Researcher: A tryptophan, the only one in the target, sits on a loop in the site we are looking at. The protein is an OmpR family DNA-binding response regulator from Alphaproteobacteria, possibly just one domain of it, and the design is an 82-residue minibinder.

The target is: MTHALIIDDNMIFSHSVQKRLEGIGFRSFDKTWTEAQALTAADRRNPDLIVIGDDVEEGSALRAAQAITEKVPVPVLMVTADPIRAKLAIEDQGTVKGPFLLNQIEEAVKQARHVSPRSLDE

The starting design is: SSAFDEEFSEEEREAIRLLFGSEKQFENLRRILEKMPDEEFSDFAEDMIRQLENLKEDYRDNPVAVALAQRLIEAFKKRRAQ

Backbone model:
């Protein structure tokens, strides 16, 4: 079973991310709206993928993803609803890739699975 | 229909912040409960109820947070059944 952790404070966008991931085989999700919730959720169950949303505040979702990946290497994708942000490249910060538009998430996940995170066992 | 229109105590406001990150996020959730189109609502509600059950377990030692999460679960279930 493939488990995703979604870190974004927009509940509609977060749900849209979940529905896209369901279409490519993810079956279990933690949707989290704060850094603290994301850390707690990852402690409870290691994710196989982390998606961080279009958080304009520096550091909160990204900081949570970085803290989690320091303990458990997993792919991190940044996904945005904003076409302008999607055109801006984000420098590689470890395993963080993106930002991608919502309709690009399936391909982005496919490419990210060439990284060999141990949390994708099963 | 006004289950969440009341003035919240400071304890309840703290629980809201713990559960949803902010009172603004709680307000957004209330708008979803009331205004999301029916054809989208059932699927959203199913996932939201599951997430709220997880939060009840995470905050099981905080009875105010548990009670608020349970109220929301019941509201989503009620509208979903319509």
């Amino acid at each position: 079973m493939t488990h995703a952790l979604i870190i974004d404070d927009n509940m509609i966008f977060s749900h849209s991310v979940q529905k896209r991931l369901e279409g490519i085989g993810f079956r279990s999700f933690d949707k989290t709206w704060t850094e603290a919730q994301a850390l707690t959720a990852a402690d409870r169950r290691n994710p196989d993928l982390i998606v961080i949303g279009d958080d304009v505040e520096e550091g909160s979702a990204l900081r949570a993803a970085q803290a989690i990946t320091e303990k458990v290497p997993v792919p991190v994708l940044m996904v945005t609803a904003d076409p302008i942000r999607a055109k801006l490249a984000i420098e590689d910060q470890g395993t963080v890739k993106g930002p991608f538009l919502l309709n690009q998430i399936e391909e982005a996940v496919k490419q990210a699975r060439h990284v060999s995170p141990r949390s994708l066992d099963e | 229909s006004s289950a969440f229109d009341e003035e919240f105590s400071e304890e309840e406001r703290e629980a809201i912040r713990l559960l949803f990150g902010s009172e603004k996020q709680f307000e957004n959730l209330r708008r979803i409960l009331e205004k999301m189109p029916d054809e989208e609502f059932s699927d959203f509600a199913e996932d939201m109820i599951r997430q709220l059950e997880n939060l009840k377990e995470d905050y099981r030692d905080n009875p105010v947070a548990v009670a608020l999460a349970q109220r929301l679960i019941e509201a989503f279930k009620k509208r979903r059944a319509q």

How do they meet?

Modeller: The structures and binding changes here are all computed from predicted interfaces, not measured. The binder's Phe20, Leu29, Ile32, Phe44 and Met48 cover a patch formed by the target's Met11, Ile12, His15 and that tryptophan, Trp33. Hydrogen bonds and salt bridges accompany this packing.

Researcher: Take each mutant against the current lead, the best design so far. What does E6L do?

Modeller: E6L is a poorer predicted binder than the start. Neither glutamate nor leucine at this binder loop position keeps a contact with the target. Hydrogen bonds disappear elsewhere, from the binder's Leu18 backbone to target Gln37 and from binder Gln25 to the target's Asp9 backbone, but the local contacts do not explain why.

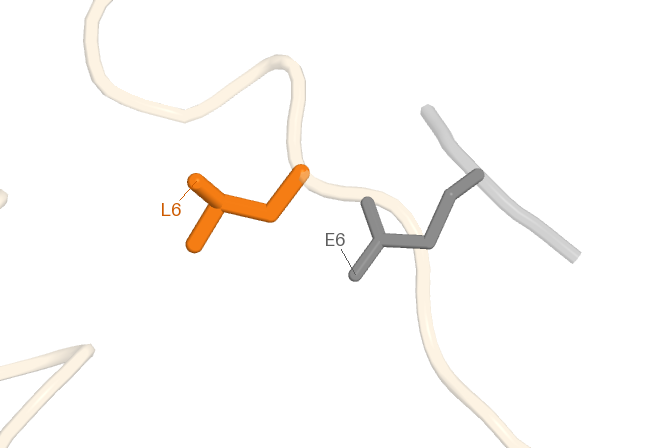
E6L, with the old side chain in gray and the new in orange; target residues, blue in close-ups, are too distant to appear here. The close-ups each come from a single predicted structure, whose polar contacts are dashed; the text counts only contacts that most of the models share.

Researcher: What about F44A together with D58E?

Modeller: That mutant is a far poorer predicted binder. Both positions are on the binder's third helix, where Phe44 rests against target Met11 and His15, and Asp58 forms a salt bridge with target Arg44. After the mutations, the binder cannot be placed reliably. Losing the large ring is a plausible cause, though this pair cannot separate the two effects.

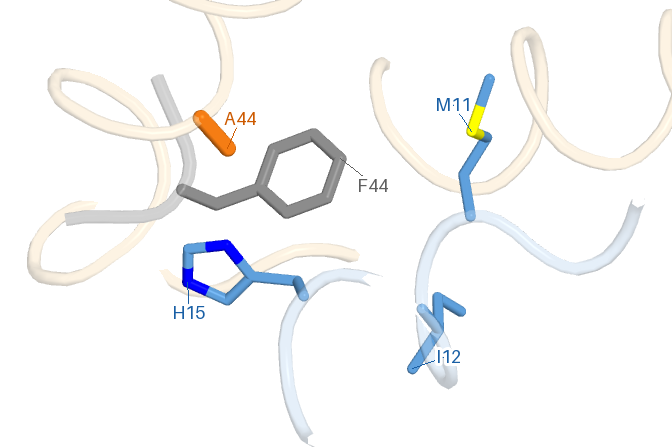
F44A beside the target's Met11, Ile12 and His15.

Researcher: And L29Q, on the second helix?

Modeller: L29Q makes a poorer predicted binder. The leucine lies against target Met11. Glutamine keeps that contact, reaches target Ile12 and hydrogen bonds to its backbone, while the binder's Leu18 loses its bond to target Gln37. The added contacts may not repay the cost of putting a polar amide against a greasy patch.

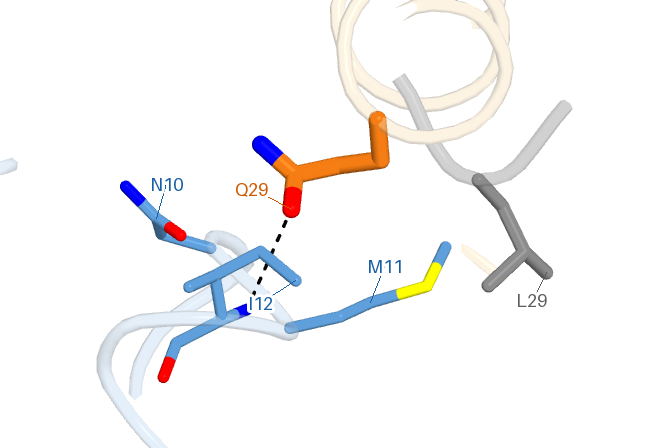
L29Q with the target's Asn10, Met11 and Ile12.

Researcher: How does N54Q fare?

Modeller: It is a better predicted binder and becomes the current lead. On the binder's third helix, Asn54 only grazes target Asp30, whereas Gln54 settles against target Arg44. The extra methylene probably supplies the reach while keeping the side chain polar.

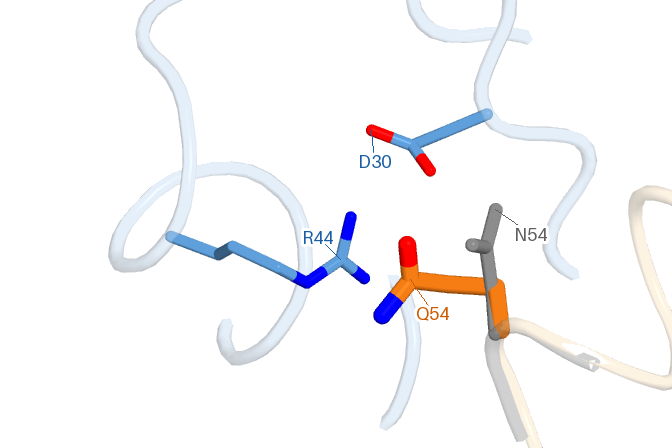
N54Q with the target's Asp30 and Arg44.

Researcher: With Gln54 in the binder, what happens with F44R?

Modeller: The result is a much poorer predicted binder. In the current lead, Phe44 sits against target Ile12 and His15, and arginine touches both too. Nearby, binder Asp47 trades its salt bridge with target Lys19 for one with Lys31. A flexible, charged side chain seems a weak substitute for a flat, nonpolar ring, even with the same neighbours.

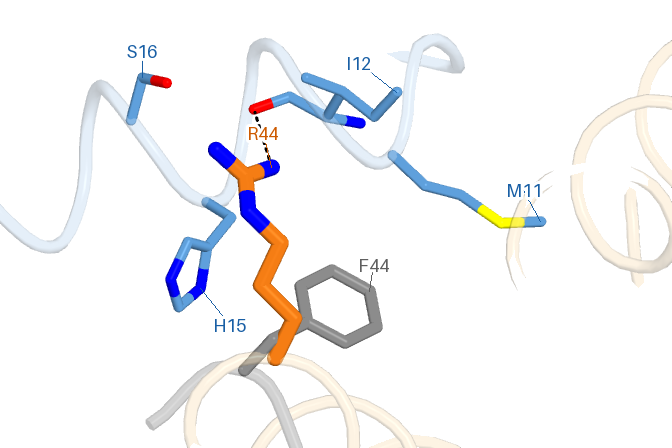
F44R among the target's Met11, Ile12, His15 and Ser16.

Researcher: And F44Y?

Modeller: F44Y is also a far poorer predicted binder. Tyrosine retains the contacts with target Ile12 and His15, but target Lys19 loses its packing with binder Asp43 and its salt bridge with binder Asp47, which again turns to target Lys31. The only chemical addition is a hydroxyl, so this spot may tolerate little extra polarity or length.

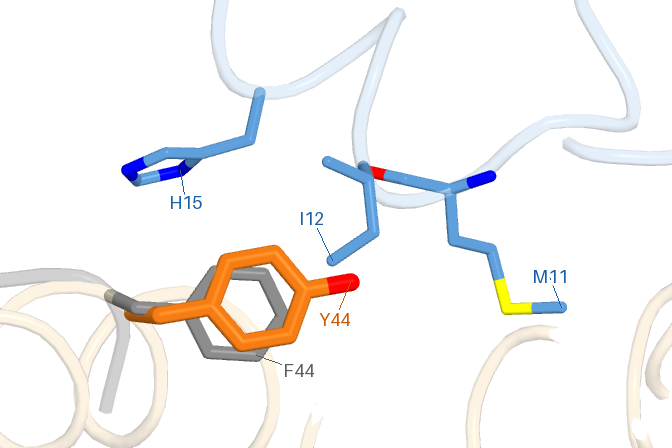
F44Y next to the target's Met11, Ile12 and His15.

Researcher: What does F44T give?

Modeller: It gives a much poorer predicted binder. Threonine loses target Ile12 and only brushes His15, and binder Asp43 no longer hydrogen bonds to that histidine. Taken with arginine and tyrosine, this suggests the position needs both bulk and a nonpolar surface.

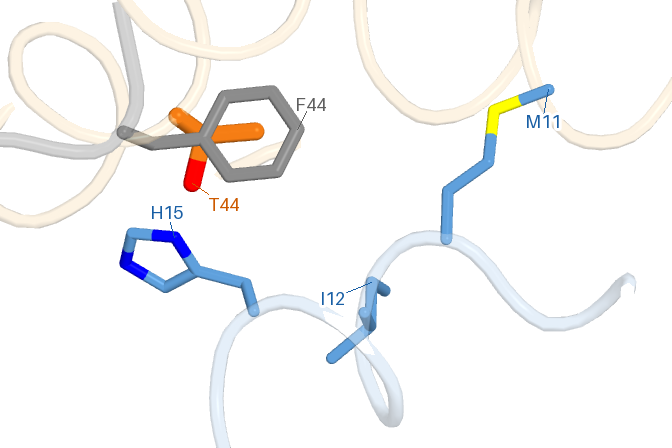
F44T with the target's Met11, Ile12 and His15.

Researcher: Suppose F20R and L29Q come together.

Modeller: Together they make a far poorer predicted binder. Phe20, on the binder's first helix, nestles against target Met11 and Trp33, while Arg20 finds no lasting partner. Binder position 29 moves from target Met11 to Ile12, the whole binder shifts, and its Leu18 and Leu19 lose their backbone bonds to target Gln37. L29Q alone costs less, so removing the ring probably adds to the damage.

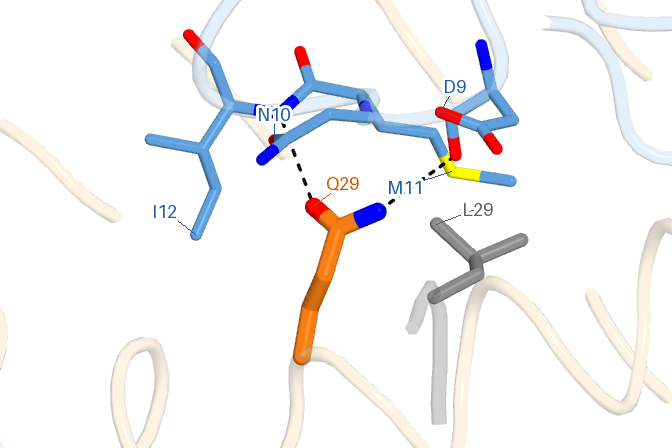
L29Q near the target's Asp9, Asn10, Met11 and Ile12.

Researcher: What about L18E?

Modeller: L18E is a better predicted binder, and it joins N54Q in the current lead. This first-helix residue hydrogen bonds to target Gln37 through its backbone both before and after, so the contacts do not explain the gain. Glutamate may simply suit a side chain left in water.

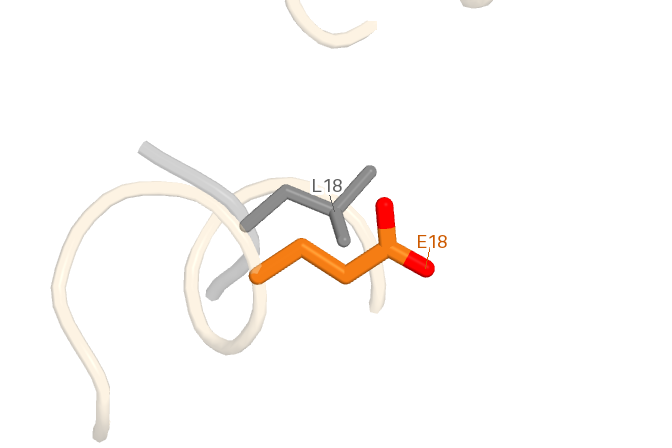
L18E, with no target residue near enough to be drawn.

Researcher: How do F20K and S22A do as a pair?

Modeller: The pair yields a much poorer predicted binder. Lys20 gives up the packing on target Met11 and Trp33 and merely skims target Thr34 and Glu58. In the binder's adjoining loop, Ser22 contacts target Glu57, whereas Ala22 just grazes Trp33. The binder shifts, and its Met48 also leaves that tryptophan. Both mutants that put a charge at position 20 displace the binder, which suggests Phe20 is an anchor, although neither changes it alone.

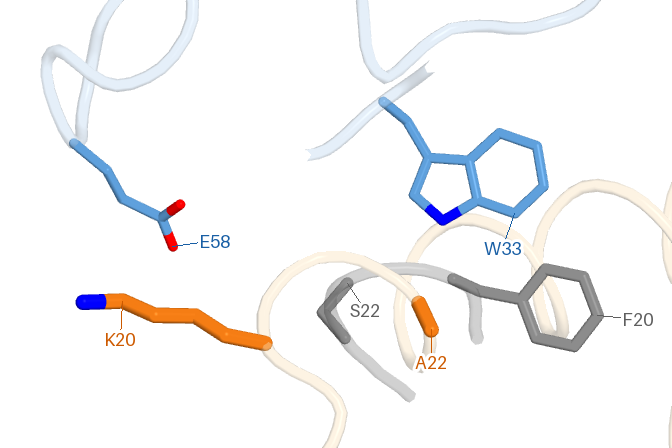
F20K and S22A with the target's Trp33 and Glu58.

Researcher: And Q25N with Q51T?

Modeller: This is a better predicted binder, so both mutations pass into the current lead. On the binder's second helix, Asn25 keeps the hydrogen bond to the target's Asp9 backbone but sheds glutamine's packing against Asp9 and Glu57. On the third, Thr51 stays against target Trp33 and gives up the packing and backbone bond with target Lys31. Shorter side chains may lose less freedom on binding, but neither mutation can be credited separately.

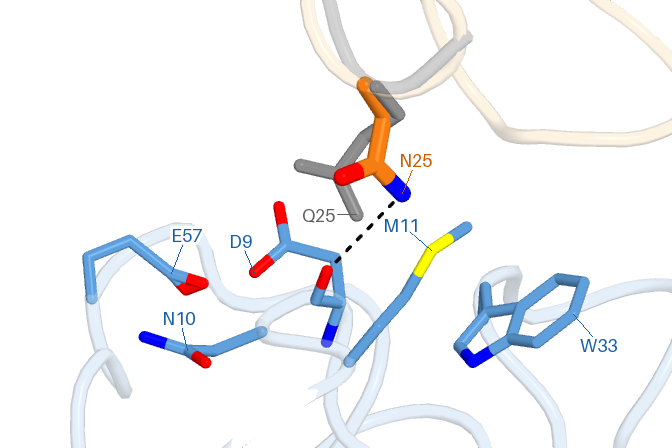
Q25N amid the target's Asp9, Asn10, Met11, Trp33 and Glu57.

Researcher: What is the effect of D47M?

Modeller: D47M leaves a far poorer predicted binder. Asp47, on the binder's third helix, hydrogen bonds to target His15 and Gln18 and forms a salt bridge with Lys19. Methionine lies against target His15 and Lys31 but replaces none of those bonds. The polar network appears to be worth more than relief from the like charge of nearby target Glu22.

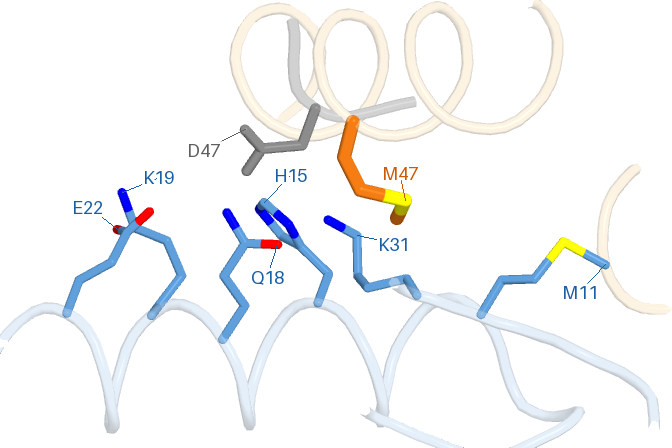
D47M with the target's His15, Gln18, Lys19, Glu22 and Lys31.

Researcher: How does N25Y compare?

Modeller: It is a much poorer predicted binder. Tyrosine spreads over target Asp9, Asn10, Met11 and Trp33, but the hydrogen bond to the Asp9 backbone goes, as does the one from binder Glu18 to target Gln37. Broader contact apparently cannot replace a well-placed amide.

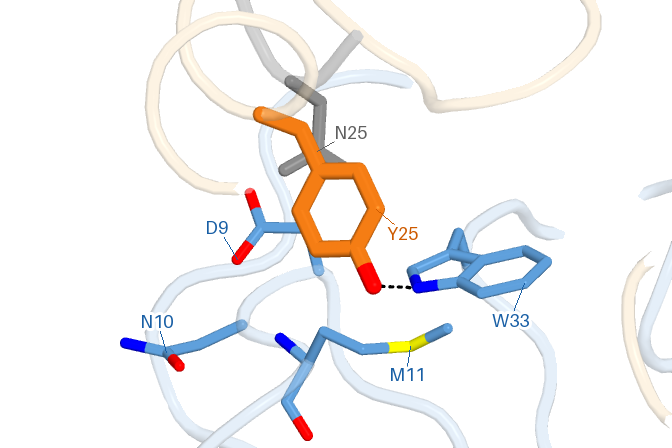
N25Y beside the target's Asp9, Asn10, Met11 and Trp33.

Researcher: What about L55T?

Modeller: L55T is about as good a predicted binder as the current lead, which stays unchanged. Leu55, on the binder's third helix, leans on target Trp33 and Gln37, and threonine hardly reaches either. New packing elsewhere, of binder Met48 on target Met11 and binder Thr51 on target Lys31, may compensate.

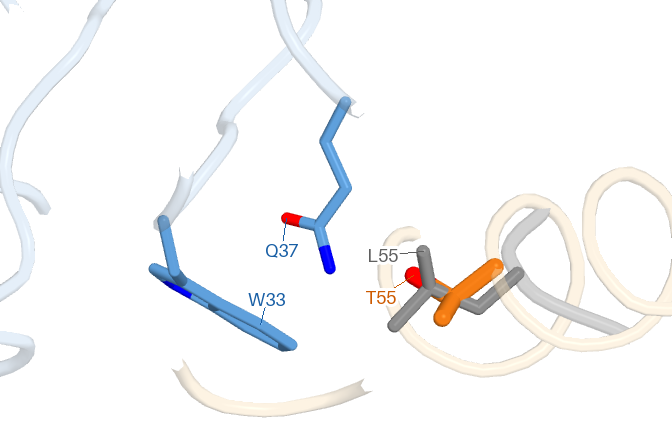
L55T with the target's Trp33 and Gln37.

Researcher: And N25D?

Modeller: With N25D, the design is a far poorer predicted binder. Aspartate has nearly the shape of asparagine, but it lacks the amide hydrogen bond donor and puts a negative charge beside target Asp9. The bond to that residue's backbone is lost, along with the one from binder Glu18 to target Gln37. Repulsion and lost bonding probably both contribute.

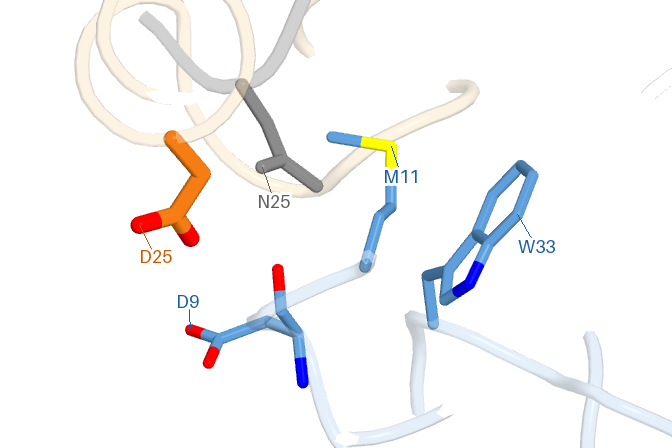
N25D near the target's Asp9, Met11 and Trp33.

Researcher: How does L29V turn out?

Modeller: It is a comparable predicted binder, and the current lead keeps its leucine. Valine still rests on target Met11, which binder Met48 now touches as well. Set beside the glutamine result, this suggests that being nonpolar matters more here than exact size.

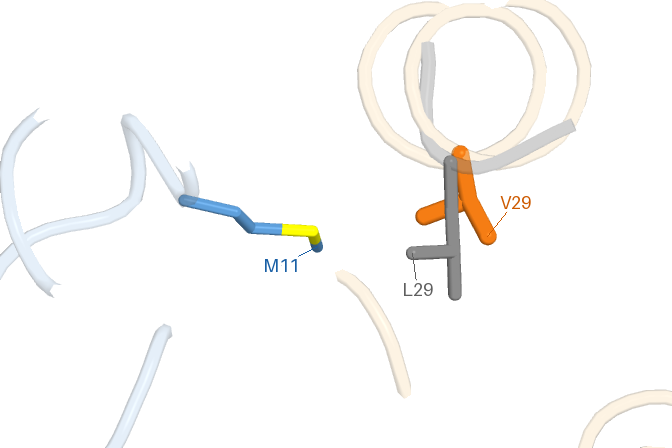
L29V next to the target's Met11.

Researcher: Which design comes out best overall?

Modeller: The one carrying L18E, Q25N, Q51T and N54Q. It is a far better predicted binder than the start, and its interface is modelled with confidence.

Its sequence is: SSAFDEEFSEEEREAIRELFGSEKNFENLRRILEKMPDEEFSDFAEDMIRTLEQLKEDYRDNPVAVALAQRLIEAFKKRRAQ

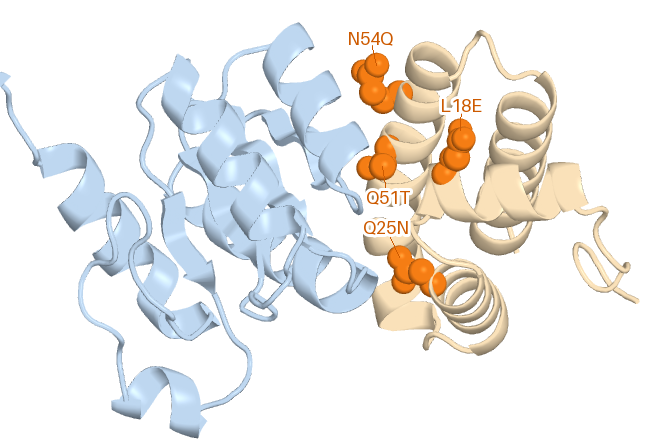
The whole final complex, with the target in pale blue, the binder in pale orange and the side chains that differ from the start as orange spheres.

Researcher: So what does this target want from a binder?

Modeller: The predictions favor nonpolar cover for the target's Met11, Ile12, His15 and Trp33. On the binder, that means phenylalanine at 44, probably phenylalanine at 20, and leucine or valine at 29. Binder Ile32 and Met48 complete the patch, though no mutant tests them, and position 55 tolerates threonine.

Around that core, they favor specific polar partners. Binder Asp47 engages target His15, Gln18 and Lys19, supported by binder Asp43, and a neutral amide at binder position 25 bonds to the target's Asp9 backbone. Binder Gln54 and Asp58 meet target Arg44, while the backbone of binder Glu18 and Leu19 holds target Gln37. The binder's Asn25 and Thr51 are favored as a pair.

They disfavor small, polar or charged replacements for binder Phe44, glutamine at 29, a bulky ring or negative charge at 25, methionine at 47, leucine at 6 and probably positive charge at 20. Touching more of the target does not by itself improve predicted binding, so each side chain should match the chemistry of the surface it faces.